Engineer: The target is a DUF1491 family protein from Alphaproteobacteria. Its site spans one face of a helix, the neighbouring strands and their loops.

Target sequence: MRLKTEIWVQALILRASHGGAMAMVFNRGDKDAGGCLVRVNTLDGSSSLFSPIFGPEGERIWQERVESGTDNQTIDGLIEKDLRIDPDLWVVEIEDRQGRHFLEETVKKFR

Starting minibinder, 77 residues: MSEEERRRAERAIEEILKNLPELLEDEDDEEVVEFRIDLLEIIRKIAERASFEKLKKMYRDAFEKVWEERRRRRRRR

Co-folded model of the target and the binder:
């Protein structure tokens, strides 16, 4: 049985907090089955953005959406576009100067 | 929301943030995590543009203060 999205988000926030990284919910989506975008703000005007995709066996994995050092304005635009398409998305922002995402599933690097 | 109501709400949030270290005694408590989510969501909704980065910075400062205090306590014990 899949973990409810709200509970999964709470766990992510706790993991980030234990590592000294502040996390916040930018947009609250559907608490049970909403998708989630994860933004990592490196506090230098840049962010990373991670979206869920299907892995080879249908499992959830994460795709890095942008090149390292992509400016926050570009990331803002991507998030706003995704939210217009799917308002049930959660958006979590983690602030960490080291760029840690705290995701426990496979993360594919940006190509 | 009127501009005056927004400024009053921002001042209330500032007072909450000043007391945040005292309110967050157990960071692993489920109710404390839900409080963090709710508070940050309220800040985002109230602070639509010019104020959001200011309030977010205040939250970050409070968070970092709490985290450093707890790390220092663990080292002493």
């Amino acid at each position: 049985m899949r973990l409810k999205t709200e509970i999964w988000v709470q766990a992510l926030i706790l993991r980030a907090s234990h590592g000294g990284a502040m996390a916040m919910v930018f947009n609250r989506g559907d608490k049970d089955a909403g998708g989630c975008l994860v933004r990592v703000n490196t506090l230098d005007g840049s962010s990373s953005l991670f979206s869920p995709i299907f892995g080879p066996e249908g499992e959830r994995i994460w795709q890095e959406r942008v090149e390292s050092g992509t400016d926050n304005q570009t990331i803002d635009g991507l998030i706003e576009k995704d939210l217009r398409i799917d308002p049930d998305l959660w958006v979590v922002e983690i602030e960490d100067r080291q760029g840690r995402h705290f995701l426990e599933e496979t993360v594919k690097k940006f190509r | 929301m009127s501009e005056e109501e927004r400024r009053r709400a921002e001042r209330a949030i500032e007072e909450i943030l000043k007391n945040l270290p005292e309110l967050l005694e157990d960071e692993d408590d489920e109710e404390v995590v839900e409080f963090r989510i709710d508070l940050l969501e309220i800040i985002r909704k109230i602070a639509e543009r010019a104020s959001f980065e200011k309030l977010k910075k205040m939250y970050r400062d409070a968070f970092e203060k709490v985290w450093e205090e707890r790390r220092r306590r663990r080292r002493r014990r």

How do they meet?

Analyst: Binder helix 2 lies across the target helix and the strand around M24, reaching target R28. Binder helix 3 covers target M22 and extends toward the acidic E93 and E95. All structures, and all verdicts on whether binding rises, falls or holds, are computed rather than measured.

Engineer: The first step is V33K+Y59W, in binder helices 2 and 3. What happens?

Analyst: The pair is predicted to bind worse. Binder V33 rests against target Q10 and L14, and binder Y59 against target M22, whereas the variant has no reliable placement. A charge beside leucine or an oversized ring could be responsible, but the replacements aren't tested separately.

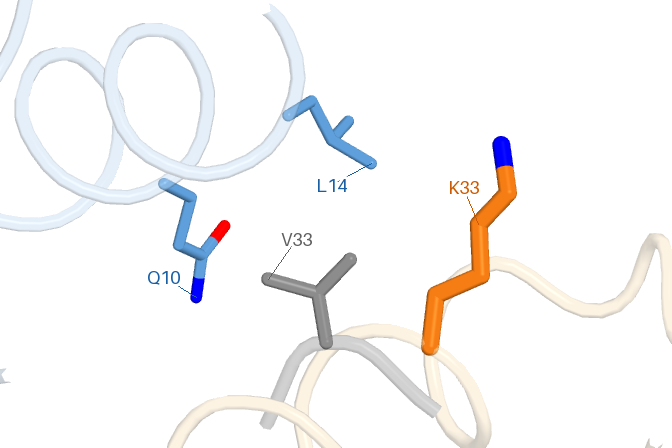
V33K laid onto the earlier pose, with the old side chain gray, the new one orange, and target Q10 and L14 blue. Each close-up shows one of several predicted models, with close polar atoms joined by dashes; the discussion ignores those that don't recur across predictions.

Engineer: What about E53R, in helix 3?

Analyst: It is predicted to bind worse than the start. Binder E53 has no lasting contact with the target, and the arginine variant can't be positioned with confidence. The contacts don't explain this result.

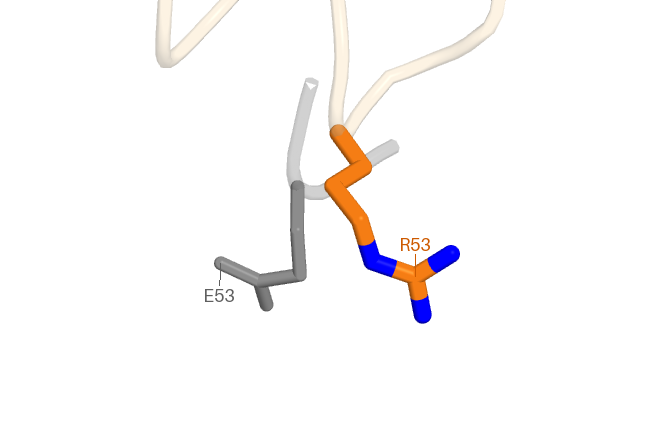
E53R, with no target residue close enough to be drawn.

Engineer: And K56H, a turn further along?

Analyst: This too is predicted to bind worse. Binder K56 lies against target M24 and forms salt bridges with E93 and E95. With histidine, the arrangement is uncertain. Being shorter and mostly neutral, it probably serves this acidic patch less well.

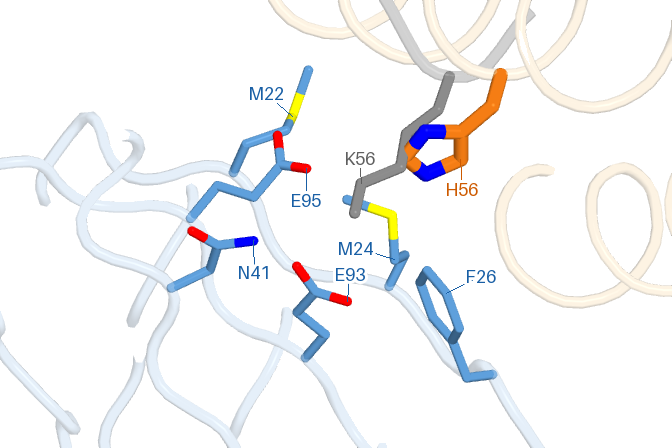
K56H with target M22, M24, F26, E93 and E95.

Engineer: How does R44L, in helix 2, fare?

Analyst: It is predicted to bind worse, so the start remains the baseline. Binder R44 leans on target F26 and hydrogen-bonds to its backbone. A leucine side chain can't donate that bond, which may be why no dependable complex emerges.

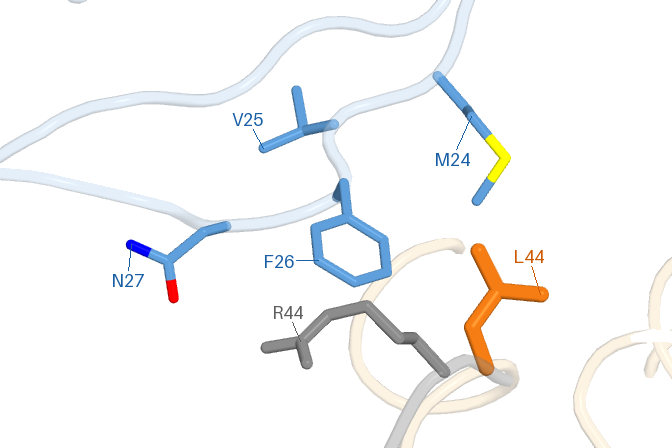
R44L laid onto the earlier pose, near target M24, V25, F26 and N27.

Engineer: Next comes E34Q+I42Y, both in helix 2.

Analyst: Together they are predicted to bind better, and both enter the baseline. Binder E34 only grazes target Q10, while Q34 hydrogen-bonds to it, plausibly because an amide can donate as well as accept. Binder position 42 has no steady partner on the target before or after. The new bond is a tempting explanation, but neither replacement can take the credit alone.

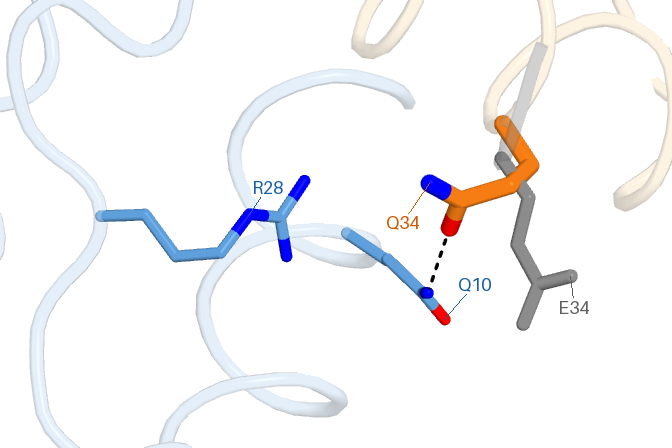
E34Q with target Q10 and R28.

Engineer: What does D28S do, in the loop before helix 2?

Analyst: The variant is predicted to bind far worse than the new baseline. Binder D28 touches target H18 and hydrogen-bonds to it, and with serine the binder finds no convincing position. Serine's shorter reach and missing charge could disturb either that contact or the loop itself.

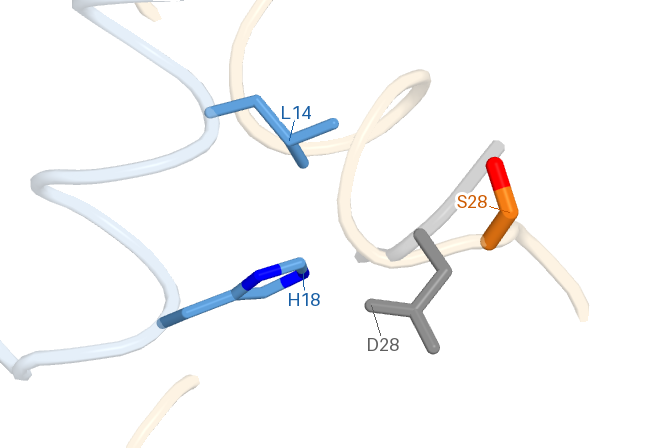
D28S laid onto the earlier pose, near target L14 and H18.

Engineer: Back in helix 2, what about R44M?

Analyst: With methionine the design is predicted to bind far worse, and its placement is unreliable. Methionine is long and flexible like arginine, yet like leucine it offers no hydrogen bond to the backbone of target F26. That suggests arginine's polar tip matters here.

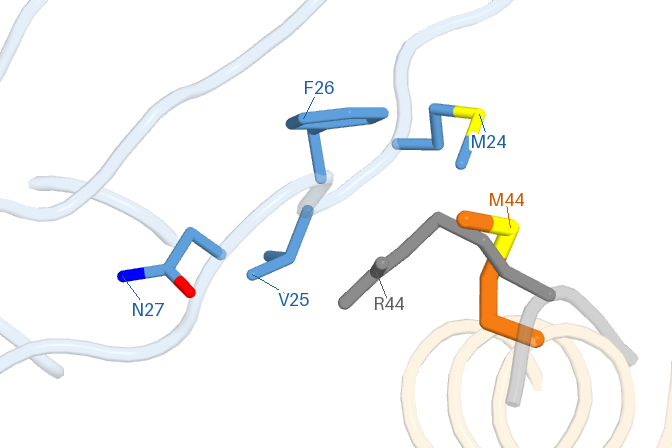
R44M laid onto the earlier pose, near target M24, V25, F26 and N27.

Engineer: And R70I, late in helix 3?

Analyst: It is predicted to bind far worse. Binder R70 merely brushes target H18, yet the variant has no trustworthy pose, so the contacts explain little. Lost charge, or a branched side chain less suited to a helix, might contribute.

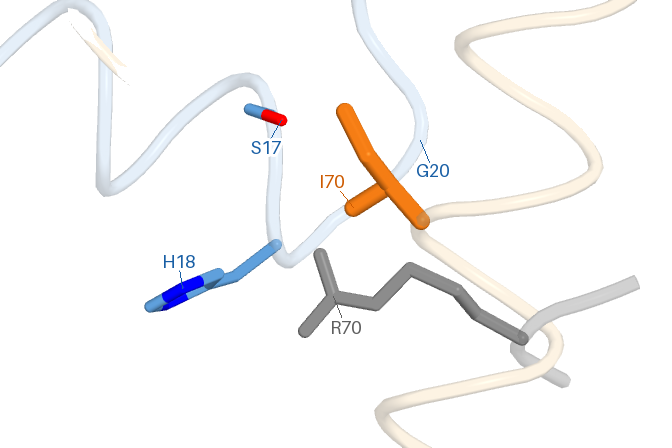
R70I laid onto the earlier pose, near target S17, H18 and G20.

Engineer: How about R60K, in the same helix?

Analyst: That replacement is also predicted to bind far worse. Binder R60 lies against target M22 and L43 and forms a salt bridge with E95. Lysine keeps the charge but gives no well-defined complex, so arginine's reach and broad, flat tip probably matter.

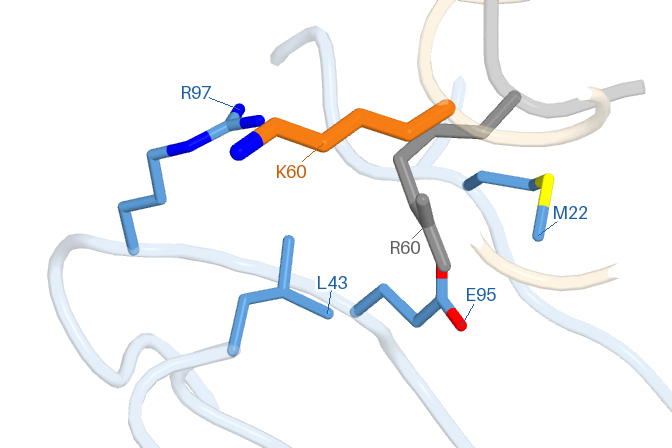
R60K laid onto the earlier pose, near target M22, L43, E95 and R97.

Engineer: The next step is L40F, in helix 2.

Analyst: It is predicted to bind better and joins the baseline. Both side chains sit on target M24, and the ring may cover that nonpolar surface more fully. Binder V33 gains contact with target Q10, and binder R36 a hydrogen bond to the backbone of target A23. Binder D28 loses its bond to target H18, so that bond alone may not explain D28S.

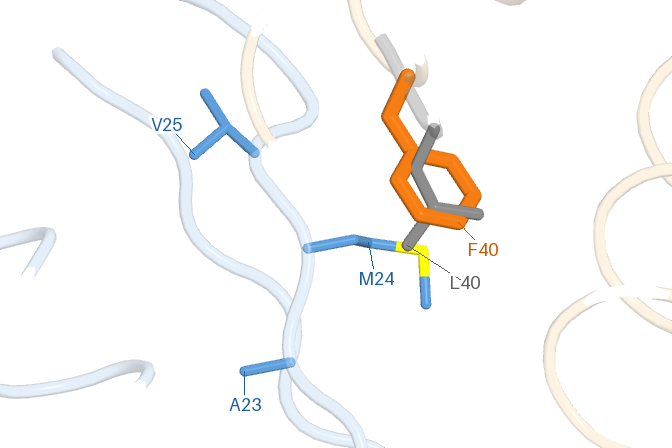
L40F with target A23, M24 and V25.

Engineer: What comes of E64F, in helix 3?

Analyst: This design is predicted to bind far better and becomes the baseline. Binder E64 has a salt bridge with target R97, whereas F64 only skims target G20 and M22. Elsewhere, binder D29 now meets target L14, and binder R36 meets target I13 and M22. Binder F52, K56 and Y59 lose their links to target F26, E93 and M22, respectively. The ring's own contacts hardly explain the gain; the binder may instead settle more favorably against the target helix.

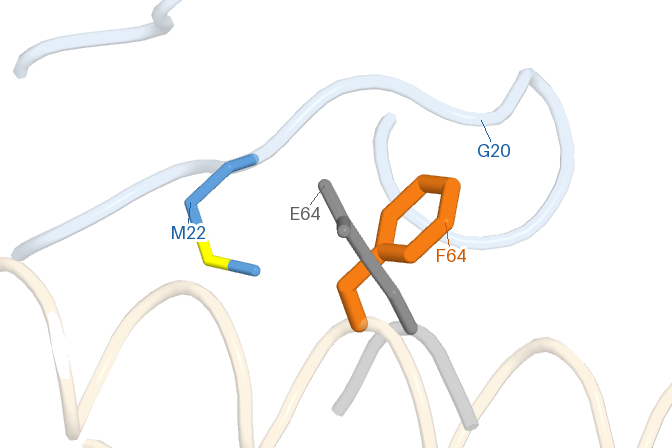
E64F with the old binder laid onto the new pose, near target G20 and M22.

Engineer: And R36Q, in helix 2?

Analyst: The glutamine version is predicted to bind better, and it is carried forward. Binder Q36 keeps the bond to the backbone of target A23, giving up arginine's bond to S17 and its packing against I13 and M22. Binder D29 gains a hydrogen bond to target H18, which binder R71 now also touches, and binder Y59 returns to target M22 as binder R60 leaves it. A smaller side chain may let its neighbours fit more closely.

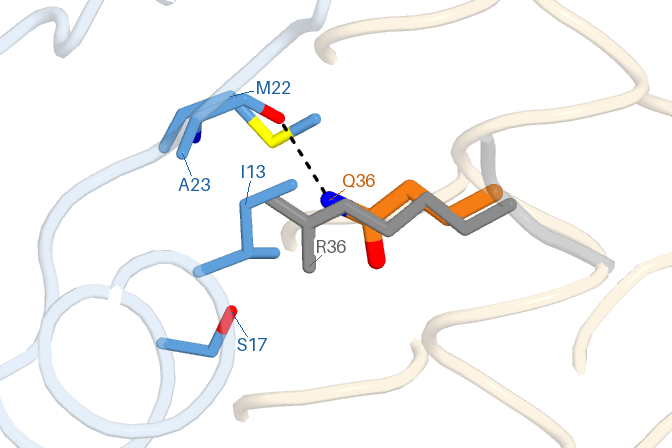
R36Q with target I13, S17, M22 and A23.

Engineer: What does R44A do on this baseline?

Analyst: It is predicted to bind worse. Alanine makes no steady contact where arginine held target F26, and binder F40 also comes off target M24. Leucine, methionine and alanine all lack a side-chain donor for the backbone bond, a likely shared cause.

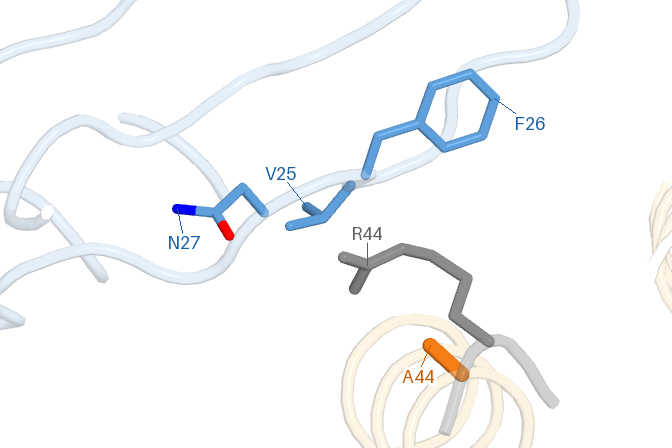
R44A with target V25, F26 and N27.

Engineer: How does W67Y, in helix 3, compare?

Analyst: With tyrosine the binder is predicted to bind far worse. Binder W67 spans target L14, S17 and H18, but Y67 misses H18, and binder D29 loses its bond there too. Binder E41 and Y59 also lose packing. Gains elsewhere, including a salt bridge from binder K56 to target E95, apparently don't compensate. The larger ring system seems to suit this helix face.

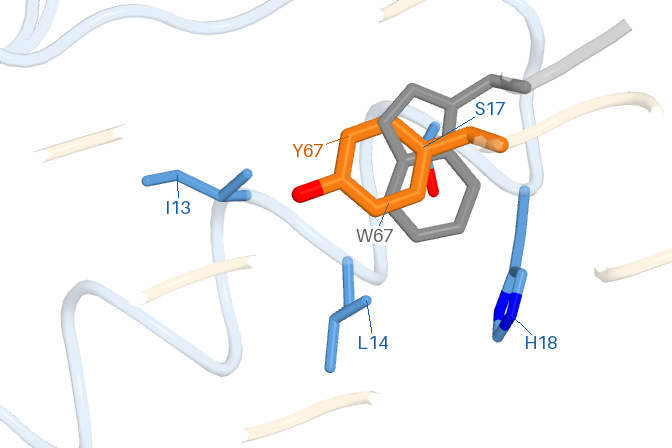
W67Y with target I13, L14, S17 and H18.

Engineer: What about D29L, at the start of helix 2?

Analyst: It is predicted to bind worse. Binder D29 rests on target L14 and hydrogen-bonds to H18. Leucine can't make that bond and scarcely reaches L14, while binder W67 slips off target H18. A polar acceptor appears more useful here than extra nonpolar surface.

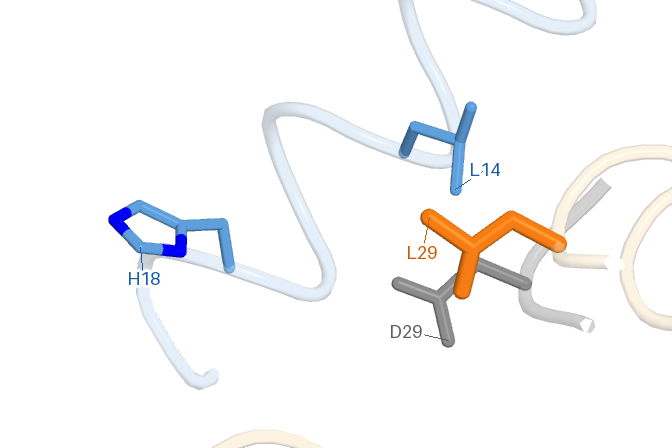
D29L with target L14 and H18.

Engineer: And E41D, further along that helix?

Analyst: This one is predicted to bind about as well, and the baseline stays. Binder D41 still touches target R28 but loses glutamate's salt bridge, and binder W67 loses contact with target H18. Binder D38 also pairs with target R28, which may make the shortening tolerable.

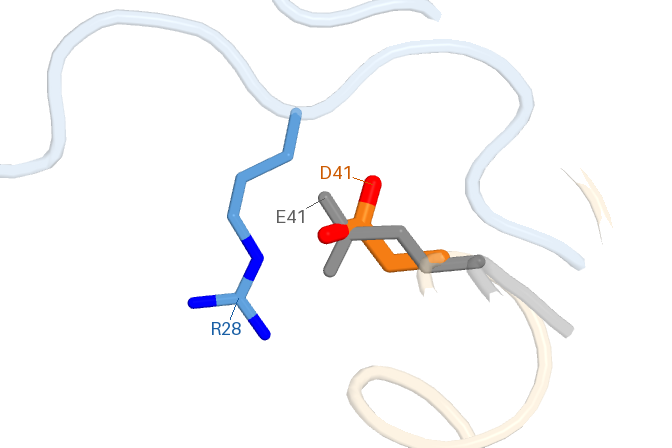
E41D with target R28.

Engineer: What happens with R71S, in helix 3?

Analyst: Predicted binding is essentially unchanged, and the replacement isn't kept. Binder R71 hydrogen-bonds to the backbone of target S17 and lies against H18 and G20, while serine holds none of these. Such contacts may add little, perhaps because fixing a flexible arginine has its own cost.

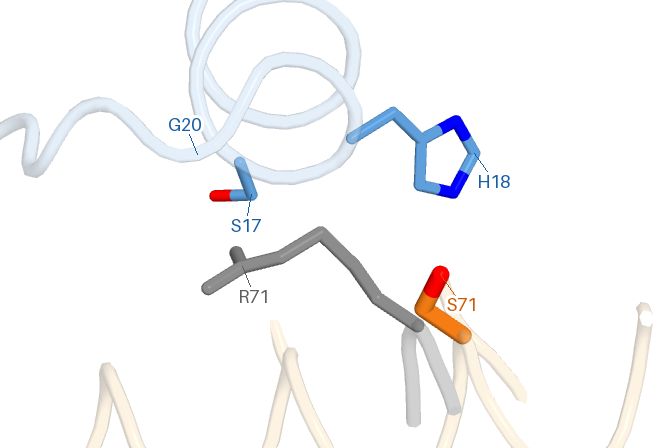
R71S with target S17, H18 and G20.

Engineer: And I37F, in the middle of helix 2?

Analyst: It is predicted to bind far worse. Binder I37 nestles against target I13 and V25. The ring keeps V25 but leaves I13 for target E6, R28 and W90. Binder W67 gains a bond to target S17, but binder Q36 loses its bond to the backbone of target A23. The bulk probably shifts helix 2 from its seat.

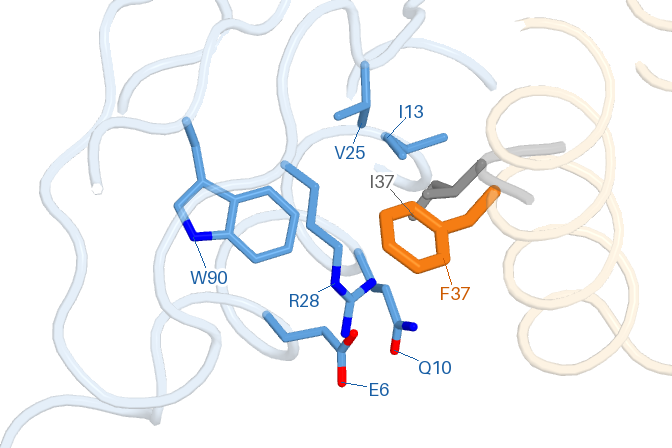
I37F with target E6, I13, V25, R28 and W90.

Engineer: Which design is best overall?

Analyst: The one carrying E34Q+R36Q+L40F+I42Y+E64F, which is predicted to bind far better than the start and has a confidently modelled interface.

Its sequence: MSEEERRRAERAIEEILKNLPELLEDEDDEEVVQFQIDLFEYIRKIAERASFEKLKKMYRDAFFKVWEERRRRRRRR

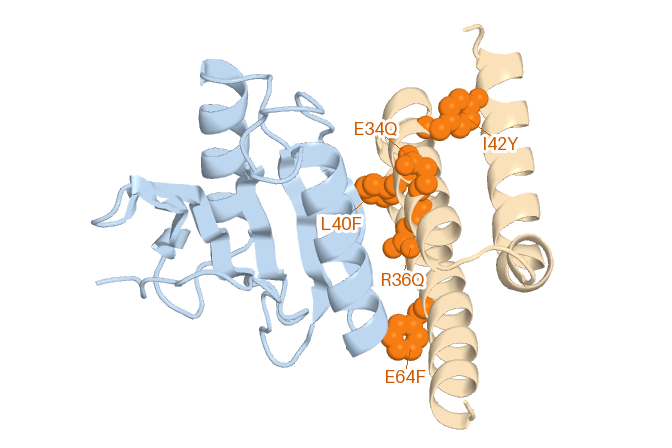
The final complex, with the target pale blue, the binder pale orange, and side chains that differ from the start as orange spheres.

Engineer: So what does this target want from a binder?

Analyst: The predictions favor a nonpolar centre with carefully sized side chains: binder I37 on target I13 and V25, binder F40 across target M24 to F26, and binder W67 on target L14, S17 and H18. Binder Y59 and F63 cover target M22, though neither is tested alone. Phenylalanine is strongly favored over glutamate at binder position 64, despite little direct contact.

Around that centre, they favor side chains that bond to the target's backbone, binder Q36 to A23 and binder R44 to F26, along with an acceptor at binder position 29 for target H18. Toward the acidic patch, they favor the long, positive binder K56 and R60. Binder positions 41 and 71 tolerate the shorter residues tried.

They argue against an aromatic ring at binder position 37, a smaller ring at 67, nonpolar residues at 29 or 44, and lysine at 60. They also favor keeping binder D28, E53 and R70, where replacements lower predicted binding more than the contacts would suggest.